Engineer: How does a binder grip a surface where strand backbone and small hydrophobic patches lie among charges of both signs? That is the problem at this site on large ribosomal subunit protein uL24 from Chloroflexota.

The target is: MKIKKDDQVKILSGRDAGKTGKVQQVFPKHSKIIVEGTNMVSRHMKANADMRQSGIITKEASIDISKVQLMCPKCNKGAKIKYTILEDGKKVRVCNLCSEMVDQ

The starting nanobody is: QVQLVESGGGLVQAGDSLRLACAASGISGKIILMGWFRQAPGKEREYIARIWSSSGSTYYADSVKGRYTISRDNAKNTAYLQMNSLKPEDTANYYCAATLLPDDDDDDLLKTYWGQGTQVTVSS

Here is the predicted structure of the unmutated complex.
């Protein structure tokens, strides 16, 4: 999957377009991710043992990976992901703008 | 068409130094990394060094670490391999490789091109 946990991404469309955030979770089978501070939805929560009052809770909902773009950690620009094979046979991600390896 | 041409090989004595060069031509796009492999008769090809064009980040195989230095001249699309303290076991055909990021970008997997090699022979 092109986008990994802890990547910085830019939201390309919808109400959060232009925002950036860290990828908190990836769902490879559904091509969805959770990005910190984006796609916020509100739910009405009833009181329970941990909360003495009912209230409204705001959480990040998943978004489609096609709606985000990687922010390269090396050049700090929105980039397309390319791949190359290194000396040990590992496939690594490459920023198309600065030509650096984006994997640690 | 992309071509990689190695030079600088030859016959030397143990303890000597050599500097290999790999010049790339026919580039459409940019070179993102260059590397060196070697293959001795009857042995598998060994990946010995590479350098990233933008950062200058390097890798060396344990067999050559401390004795070999890879460098690059981005303006000339040329990579160099300085080989010091050469040993008879360094005798091999040395190949250059380059990975390109093309201007026209249909594929996600970048292509790697190879040179024909230059022979290094180290006598005792």

Analyst: Nothing here is measured in a lab; structures and outcomes alike are computed predictions. Numbering is sequential along each chain, not an antibody scheme. Mutations are always in the binder. Each mutant is built on and compared with the reference, the best design so far, and only an improvement carries forward.

Engineer: Which way do p.Ser54Ala in CDR2 and p.Leu101Met in CDR3 shift affinity?

Analyst: Neither way; predicted affinity is about unchanged. Alanine still rests against target Glu100 but lacks the hydroxyl that hydrogen-bonds to it. Methionine takes over leucine's packing against target Lys82 and Asn96.

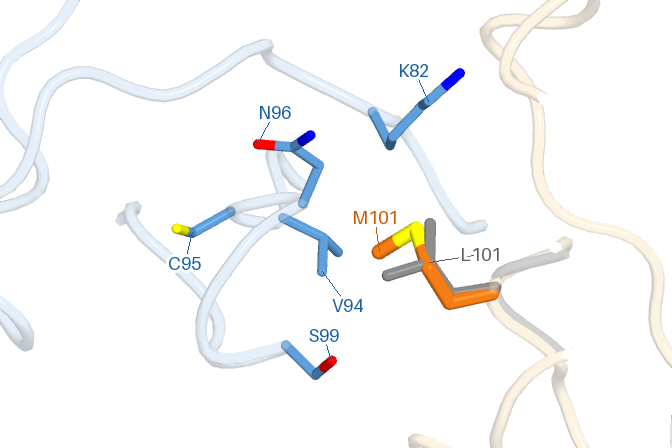
Binder p.Leu101Met is shown near target Lys82 and Asn96, with the old side chain gray, the new one orange and target residues blue. The close-ups each come from a single predicted structure, whose polar contacts are dashed; the text counts only contacts that most of the models share.

Engineer: How is binding affected by p.Leu33Phe in CDR1 with p.Leu101Gln?

Analyst: Hardly at all, as modelled. The larger phenylalanine reaches target Thr84, which leucine only grazes. Glutamine stays against target Asn96 but leaves Lys82, so gains and losses may cancel.

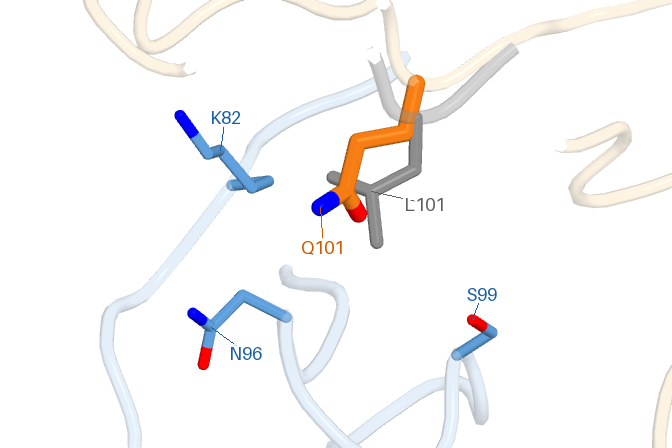
Binder p.Leu101Gln is shown with target Lys82, Asn96 and Ser99.

Engineer: What would you anticipate from p.Ser55Ile in CDR2 with p.Leu110Val in CDR3?

Analyst: A large decline in predicted binding. In the reference, binder Ser55 hydrogen-bonds to target Glu100, while binder Leu110 lies against target Lys82 and Val94. Isoleucine has no hydroxyl and valine has less reach, so both contacts could suffer, but the mutant has no reliable bound structure to confirm this.

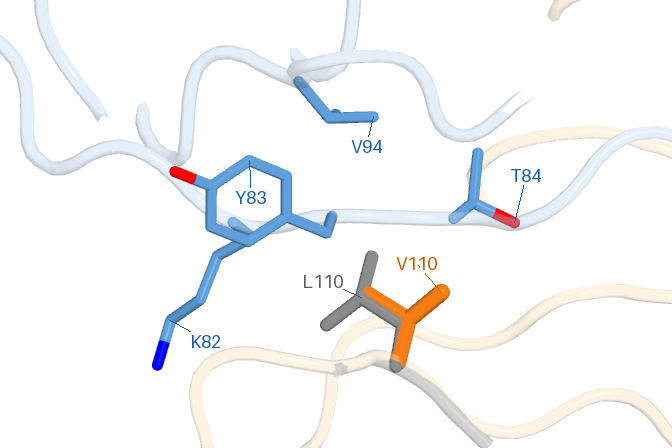
Binder p.Leu110Val is shown with target Lys82, Tyr83 and Val94.

Engineer: Is complex formation favoured or disfavoured by p.Ile32Val in CDR1 with p.Ser57Asp in CDR2?

Analyst: Favoured, in the prediction, and this becomes the reference. Valine, one carbon smaller, only brushes target Val94 and Ser99, where isoleucine packs. Binder position 57 makes no steady contact as either serine or aspartate. The contacts don't explain the gain.

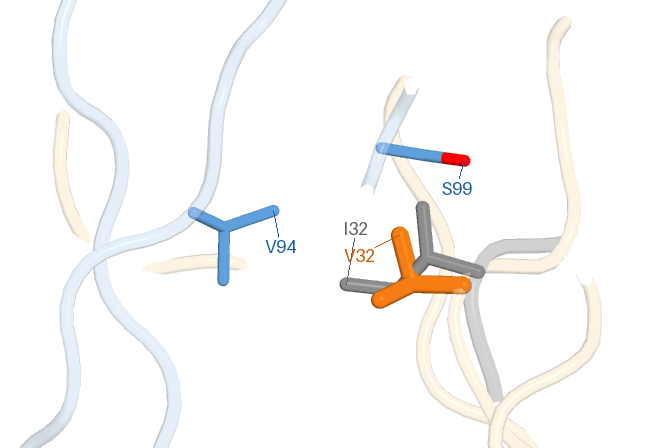
Binder p.Ile32Val is shown with target Val94 and Ser99.

Engineer: In which direction does affinity move with p.Thr58Ala in CDR2 and p.Leu101Met?

Analyst: Upward; predicted affinity rises, and both join the reference. Binder position 58 has no lasting contact before or after, and methionine meets target Lys82 and Asn96 as leucine does. Elsewhere, binder Val32, Phe37 and Arg50 settle against target Ser99, Glu87 and Leu86 respectively, while binder Tyr59 leaves target Glu87. That suggests a subtle reseating, which can't be credited to either mutation alone.

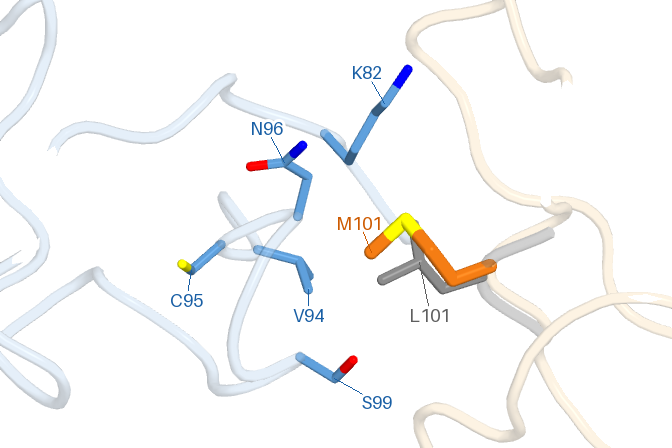
Binder p.Leu101Met is shown with target Lys82, Val94 and Asn96.

Engineer: How does binding respond to p.Leu33Tyr in CDR1 with p.Asp105Trp in CDR3?

Analyst: Very little, by prediction. Tyrosine hydrogen-bonds to target Thr84 and packs against it and Leu86, both of which leucine scarcely reaches. Tryptophan keeps the backbone hydrogen bond to target Lys82 but forfeits aspartate's salt bridge, perhaps offsetting the new contacts.

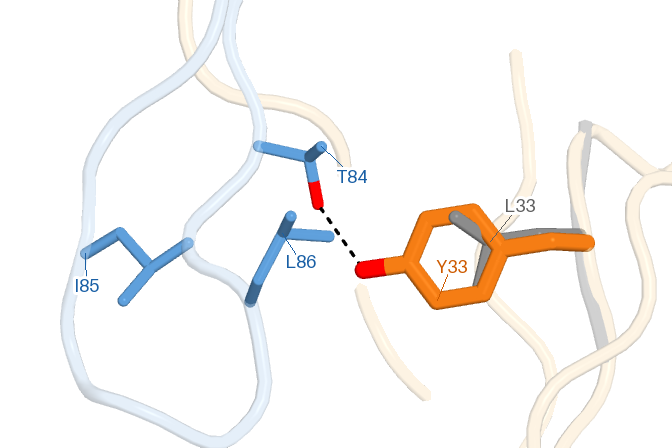
Binder p.Leu33Tyr is shown with target Thr84, Ile85 and Leu86.

Engineer: What would you expect from p.Arg50Lys in CDR2 with p.Leu109Phe in CDR3?

Analyst: Essentially no change in modelled binding. Lysine preserves the positive charge and the salt bridge to target Glu87, though arginine's packing against target Leu86 goes. Phenylalanine covers target Tyr83 and Ile85 as leucine does, and also reaches Lys91.

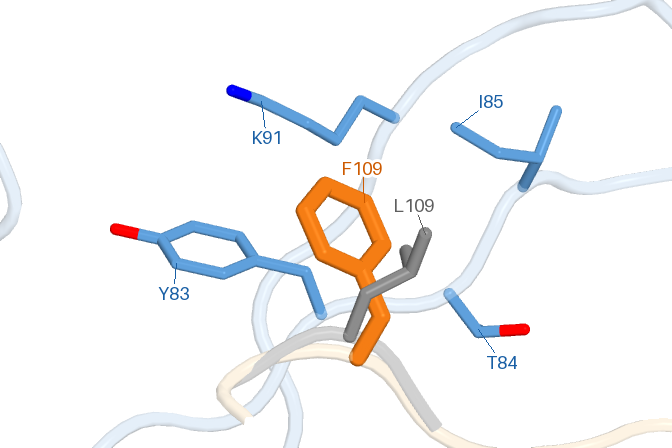
Binder p.Leu109Phe is shown with target Tyr83, Ile85 and Lys91.

Engineer: Do p.Met101Phe and p.Leu110Thr favour or disfavour the complex?

Analyst: Neither; predicted formation is about the same. Threonine gives up leucine's packing against target Lys82 and Val94, but keeps the backbone pairing with target Tyr83 and adds hydrogen bonds to that backbone and Thr84. Phenylalanine retains methionine's partners and spreads onto target Val94 and Ser99, possibly covering what leucine vacates.

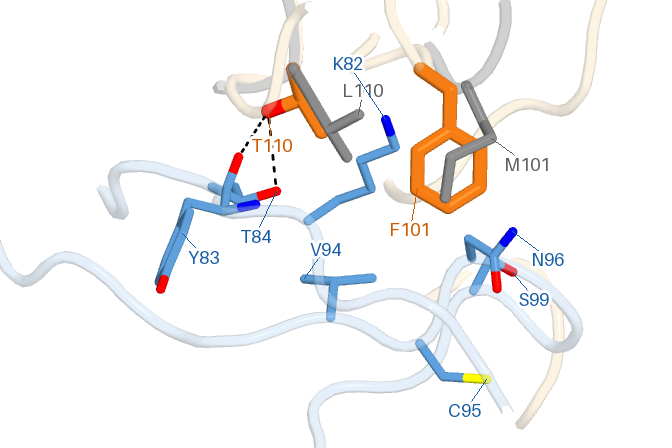
Binder p.Met101Phe and p.Leu110Thr are shown with target Lys82, Tyr83, Thr84 and Val94.

Engineer: Where do p.Leu109Val and p.Leu110Trp take affinity?

Analyst: Downward; predicted affinity drops sharply. In the reference, binder Leu109 covers target Tyr83 and Ile85, and binder Leu110 fits against target Lys82 and Val94. The mutant can't be placed with confidence. Tryptophan may be too bulky to fit while the backbones pair, though the shorter valine could contribute.

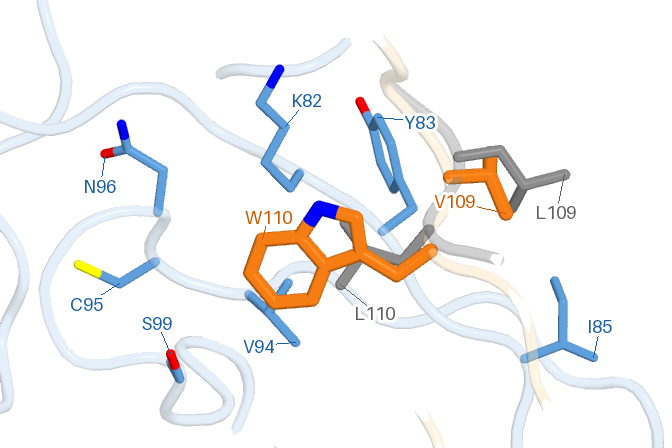
Binder p.Leu109Val and p.Leu110Trp are shown with target Lys82, Tyr83, Ile85 and Val94.

Engineer: How is binding affected by p.Asp105Ala with p.Leu110Val?

Analyst: Negatively, as modelled. Both backbone hydrogen bonds survive, but alanine loses the salt bridge to target Lys82, and valine touches target Tyr83 and Thr84 instead of Lys82 and Val94. The mutant carrying p.Asp105Trp tolerates losing that bridge, which casts suspicion on valine without isolating it.

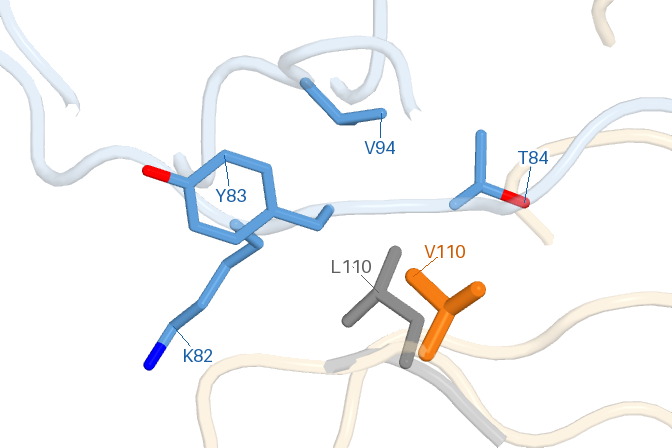
Binder p.Leu110Val is shown with target Lys82, Tyr83, Thr84 and Val94.

Engineer: What outcome would you anticipate for p.Asp107Tyr with p.Leu109Met, both in CDR3?

Analyst: Essentially no change in predicted binding. Binder position 107 hydrogen-bonds to target Lys82 through its backbone, which tyrosine supplies too. Flexible methionine stays on target Tyr83 and trades Ile85 for Thr84 and Lys91.

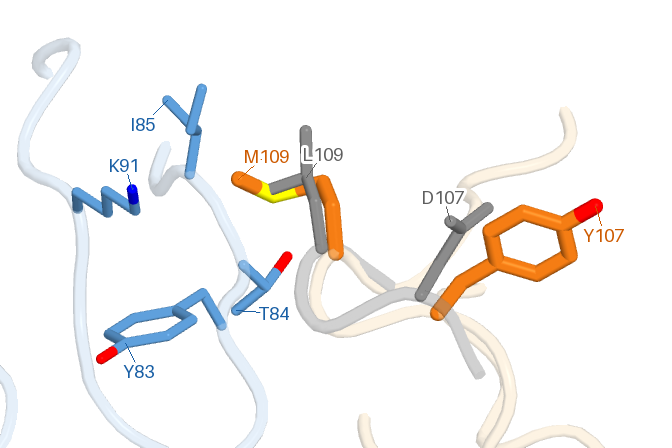
Binder p.Asp107Tyr and p.Leu109Met are shown with target Tyr83, Thr84 and Lys91.

Engineer: Is the complex favoured or disfavoured by p.Arg50Gly with p.Leu110Trp?

Analyst: Strongly disfavoured, in the prediction. No dependable bound arrangement emerges, so the reasons are inferred. Glycine removes the side chain that pairs with target Glu87 and leans on Leu86, while tryptophan again puts a double ring where leucine fits against target Lys82 and Val94.

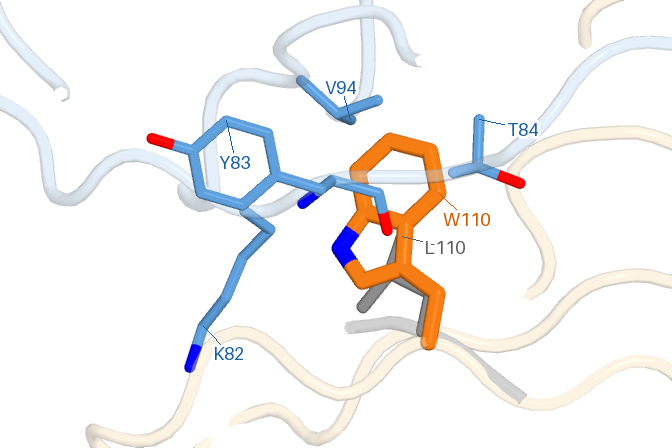
Binder p.Leu110Trp is laid onto the reference pose beside target Lys82, Tyr83 and Val94.

Engineer: Which way does affinity go with p.Leu109Arg and p.Leu110Arg?

Analyst: Downward; computed affinity falls a long way. Two hydrophobic side chains along the target strand become long cations near target Lys82. Charge repulsion and the cost of burying charge are plausible causes, but there is no trustworthy model of this complex to inspect.

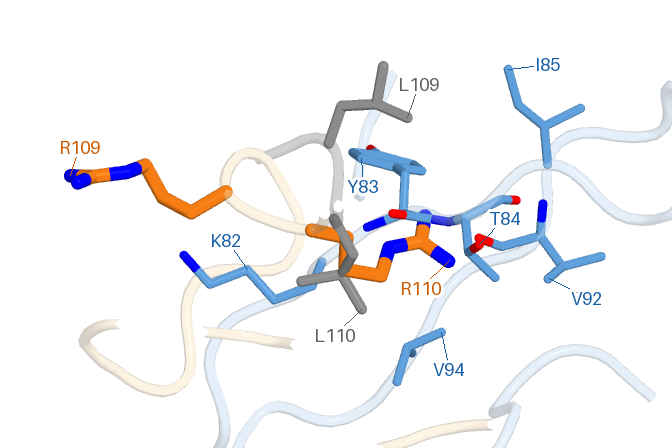
Binder p.Leu109Arg and p.Leu110Arg are laid onto the reference pose beside target Lys82, Tyr83, Ile85 and Val94.

Engineer: How do p.Asp107Asn and p.Leu109Phe affect binding?

Analyst: They don't, really, as modelled. Asparagine drops the charge but keeps the backbone hydrogen bond to target Lys82, again suggesting that this side chain matters little. Phenylalanine remains on target Tyr83, exchanging Ile85 for Lys91.

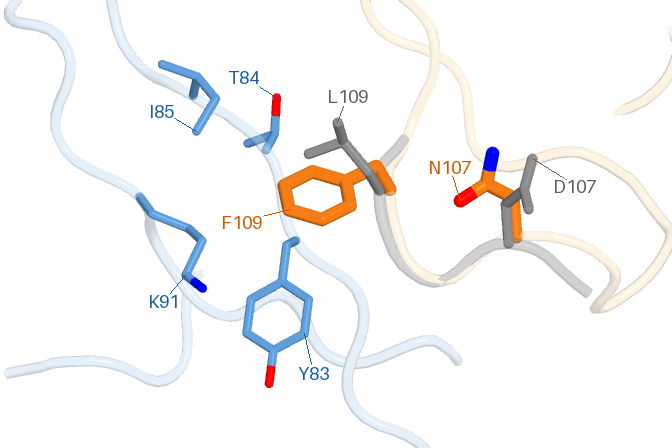
Binder p.Asp107Asn and p.Leu109Phe are shown with target Tyr83, Ile85 and Lys91.

Engineer: What would you expect of p.Ser54Asn with p.Leu109Gln?

Analyst: Much the same predicted binding. In this reference, binder Ser54 hydrogen-bonds to the backbone of target Cys98; asparagine bonds to target Glu100 instead. Glutamine loses target Ile85 but still lies on Tyr83, so a neutral polar side chain seems acceptable there.

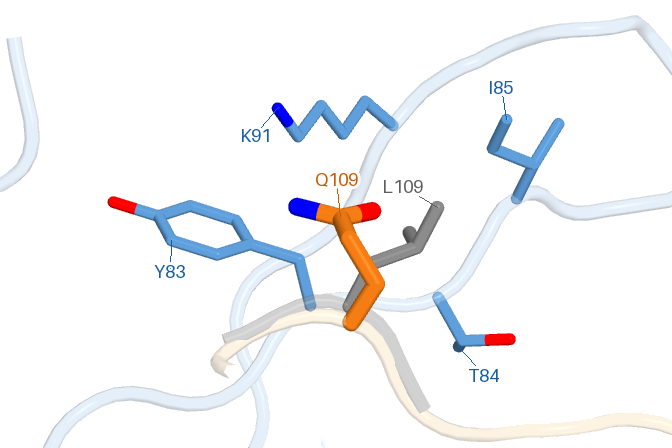
Binder p.Leu109Gln is shown with target Tyr83 and Ile85.

Engineer: Do p.Met101Asn and p.Asp108Met, both in CDR3, favour or disfavour complex formation?

Analyst: They are predicted to disfavour it. Asparagine replaces packing against target Lys82 and Asn96 with hydrogen bonds, which may not repay the cost of shedding water. Methionine at binder position 108 keeps the backbone pairing and packing with target Tyr83 but loses the salt bridge to target Lys2. Either change could be responsible.

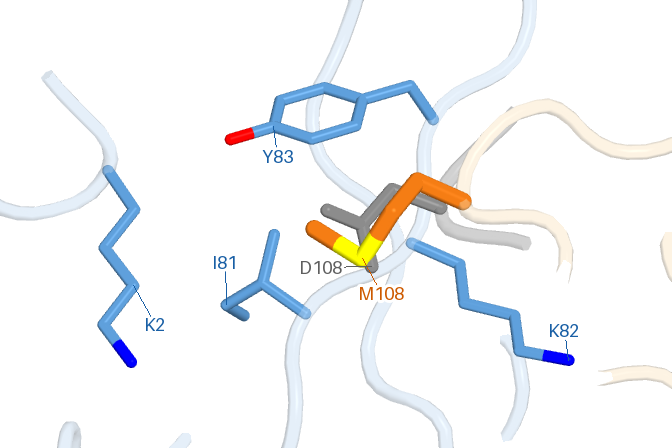
Binder p.Asp108Met is shown with target Lys2, Lys82 and Tyr83.

Engineer: In which direction do p.Leu33Trp and p.Met101Ser shift affinity?

Analyst: Downward; predicted affinity drops. Tryptophan gains a hydrogen bond to target Thr84, but the small serine abandons target Lys82 and Asn96 and merely skims Ser99. Binder Phe37 also leaves target Glu87. Lost packing is a likely cause, though tryptophan's bulk can't be excluded.

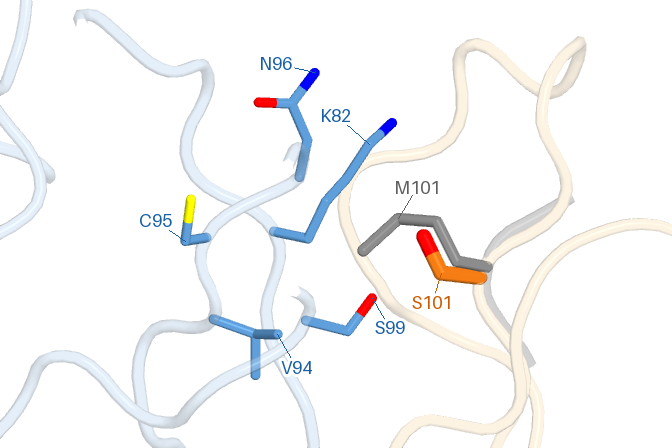
Binder p.Met101Ser is shown with target Lys82, Asn96 and Ser99.

Engineer: How is binding affected by p.Leu33Tyr with p.Asp107Arg?

Analyst: Scarcely, by prediction. Tyrosine again hydrogen-bonds to target Thr84 and rests against it and Leu86. Arginine reverses the charge yet retains the backbone bond to target Lys82. Extra contacts need not mean stronger modelled binding.

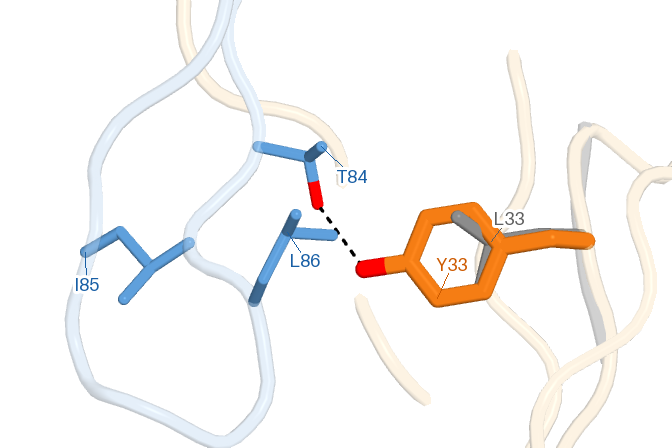
Binder p.Leu33Tyr is shown with target Thr84, Ile85 and Leu86.

Engineer: What would you anticipate from p.Asp108Ala with p.Leu110Ile?

Analyst: A decline in predicted binding. Alanine keeps its contacts with target Tyr83 but cannot form the salt bridge to Lys2. Isoleucine retains leucine's partners and adds packing against target Tyr83 and Thr84. Both mutants lacking binder Asp108 fare worse, which points to the bridge, although each carries a second mutation.

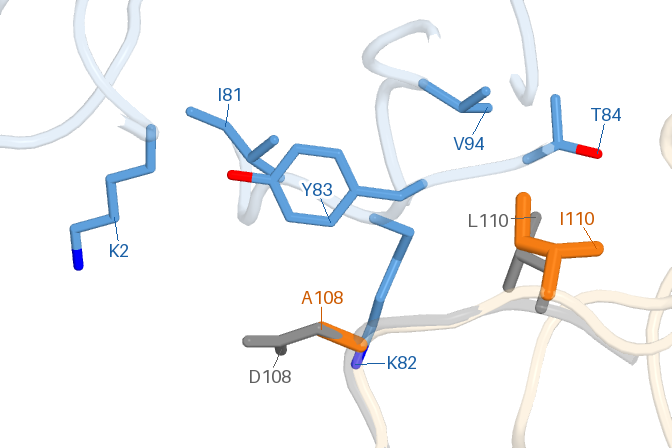
Binder p.Asp108Ala and p.Leu110Ile are shown with target Lys2, Lys82, Tyr83 and Val94.

Engineer: Which design is best overall?

Analyst: The one carrying p.Ile32Val, p.Ser57Asp, p.Thr58Ala and p.Leu101Met. It is predicted to be far better than the start, with moderate confidence in its interface.

Its sequence is: QVQLVESGGGLVQAGDSLRLACAASGISGKIVLMGWFRQAPGKEREYIARIWSSSGDAYYADSVKGRYTISRDNAKNTAYLQMNSLKPEDTANYYCAATLMPDDDDDDLLKTYWGQGTQVTVSS

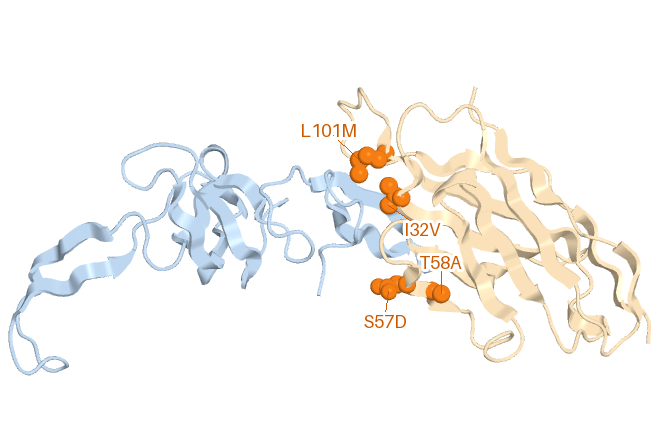
The whole final complex is shown with the target pale blue, the binder pale orange and side chains that differ from the start as orange spheres.

Engineer: So what does this target want from a binder?

Analyst: The predictions favour a CDR3 whose backbone pairs with target Tyr83 through binder positions 108 and 110. They favour aspartate at 108, facing target Lys2, and leucine at 110, against target Lys82 and Val94. Binder position 101 seems to need a side chain long enough to pack against target Asn96, such as methionine.

Around that core, binder Arg50 supplies a positive charge for target Glu87, binder Ser55 offers a hydroxyl to target Glu100, and binder Trp52, never varied, covers target Val94, Glu100 and Met101. Binder positions 54, 107 and 109 appear more forgiving. Binder Val32, Asp57 and Ala58 accompany the gains for unclear reasons, with Asp57 even lying near the like charge of target Glu100.

The predictions argue against tryptophan, arginine or valine at binder position 110, short polar residues at 101, and removing the charge at 108. Threonine at 110 is tolerated alongside phenylalanine at 101. Because the mutations all come in pairs, each preference remains an inference.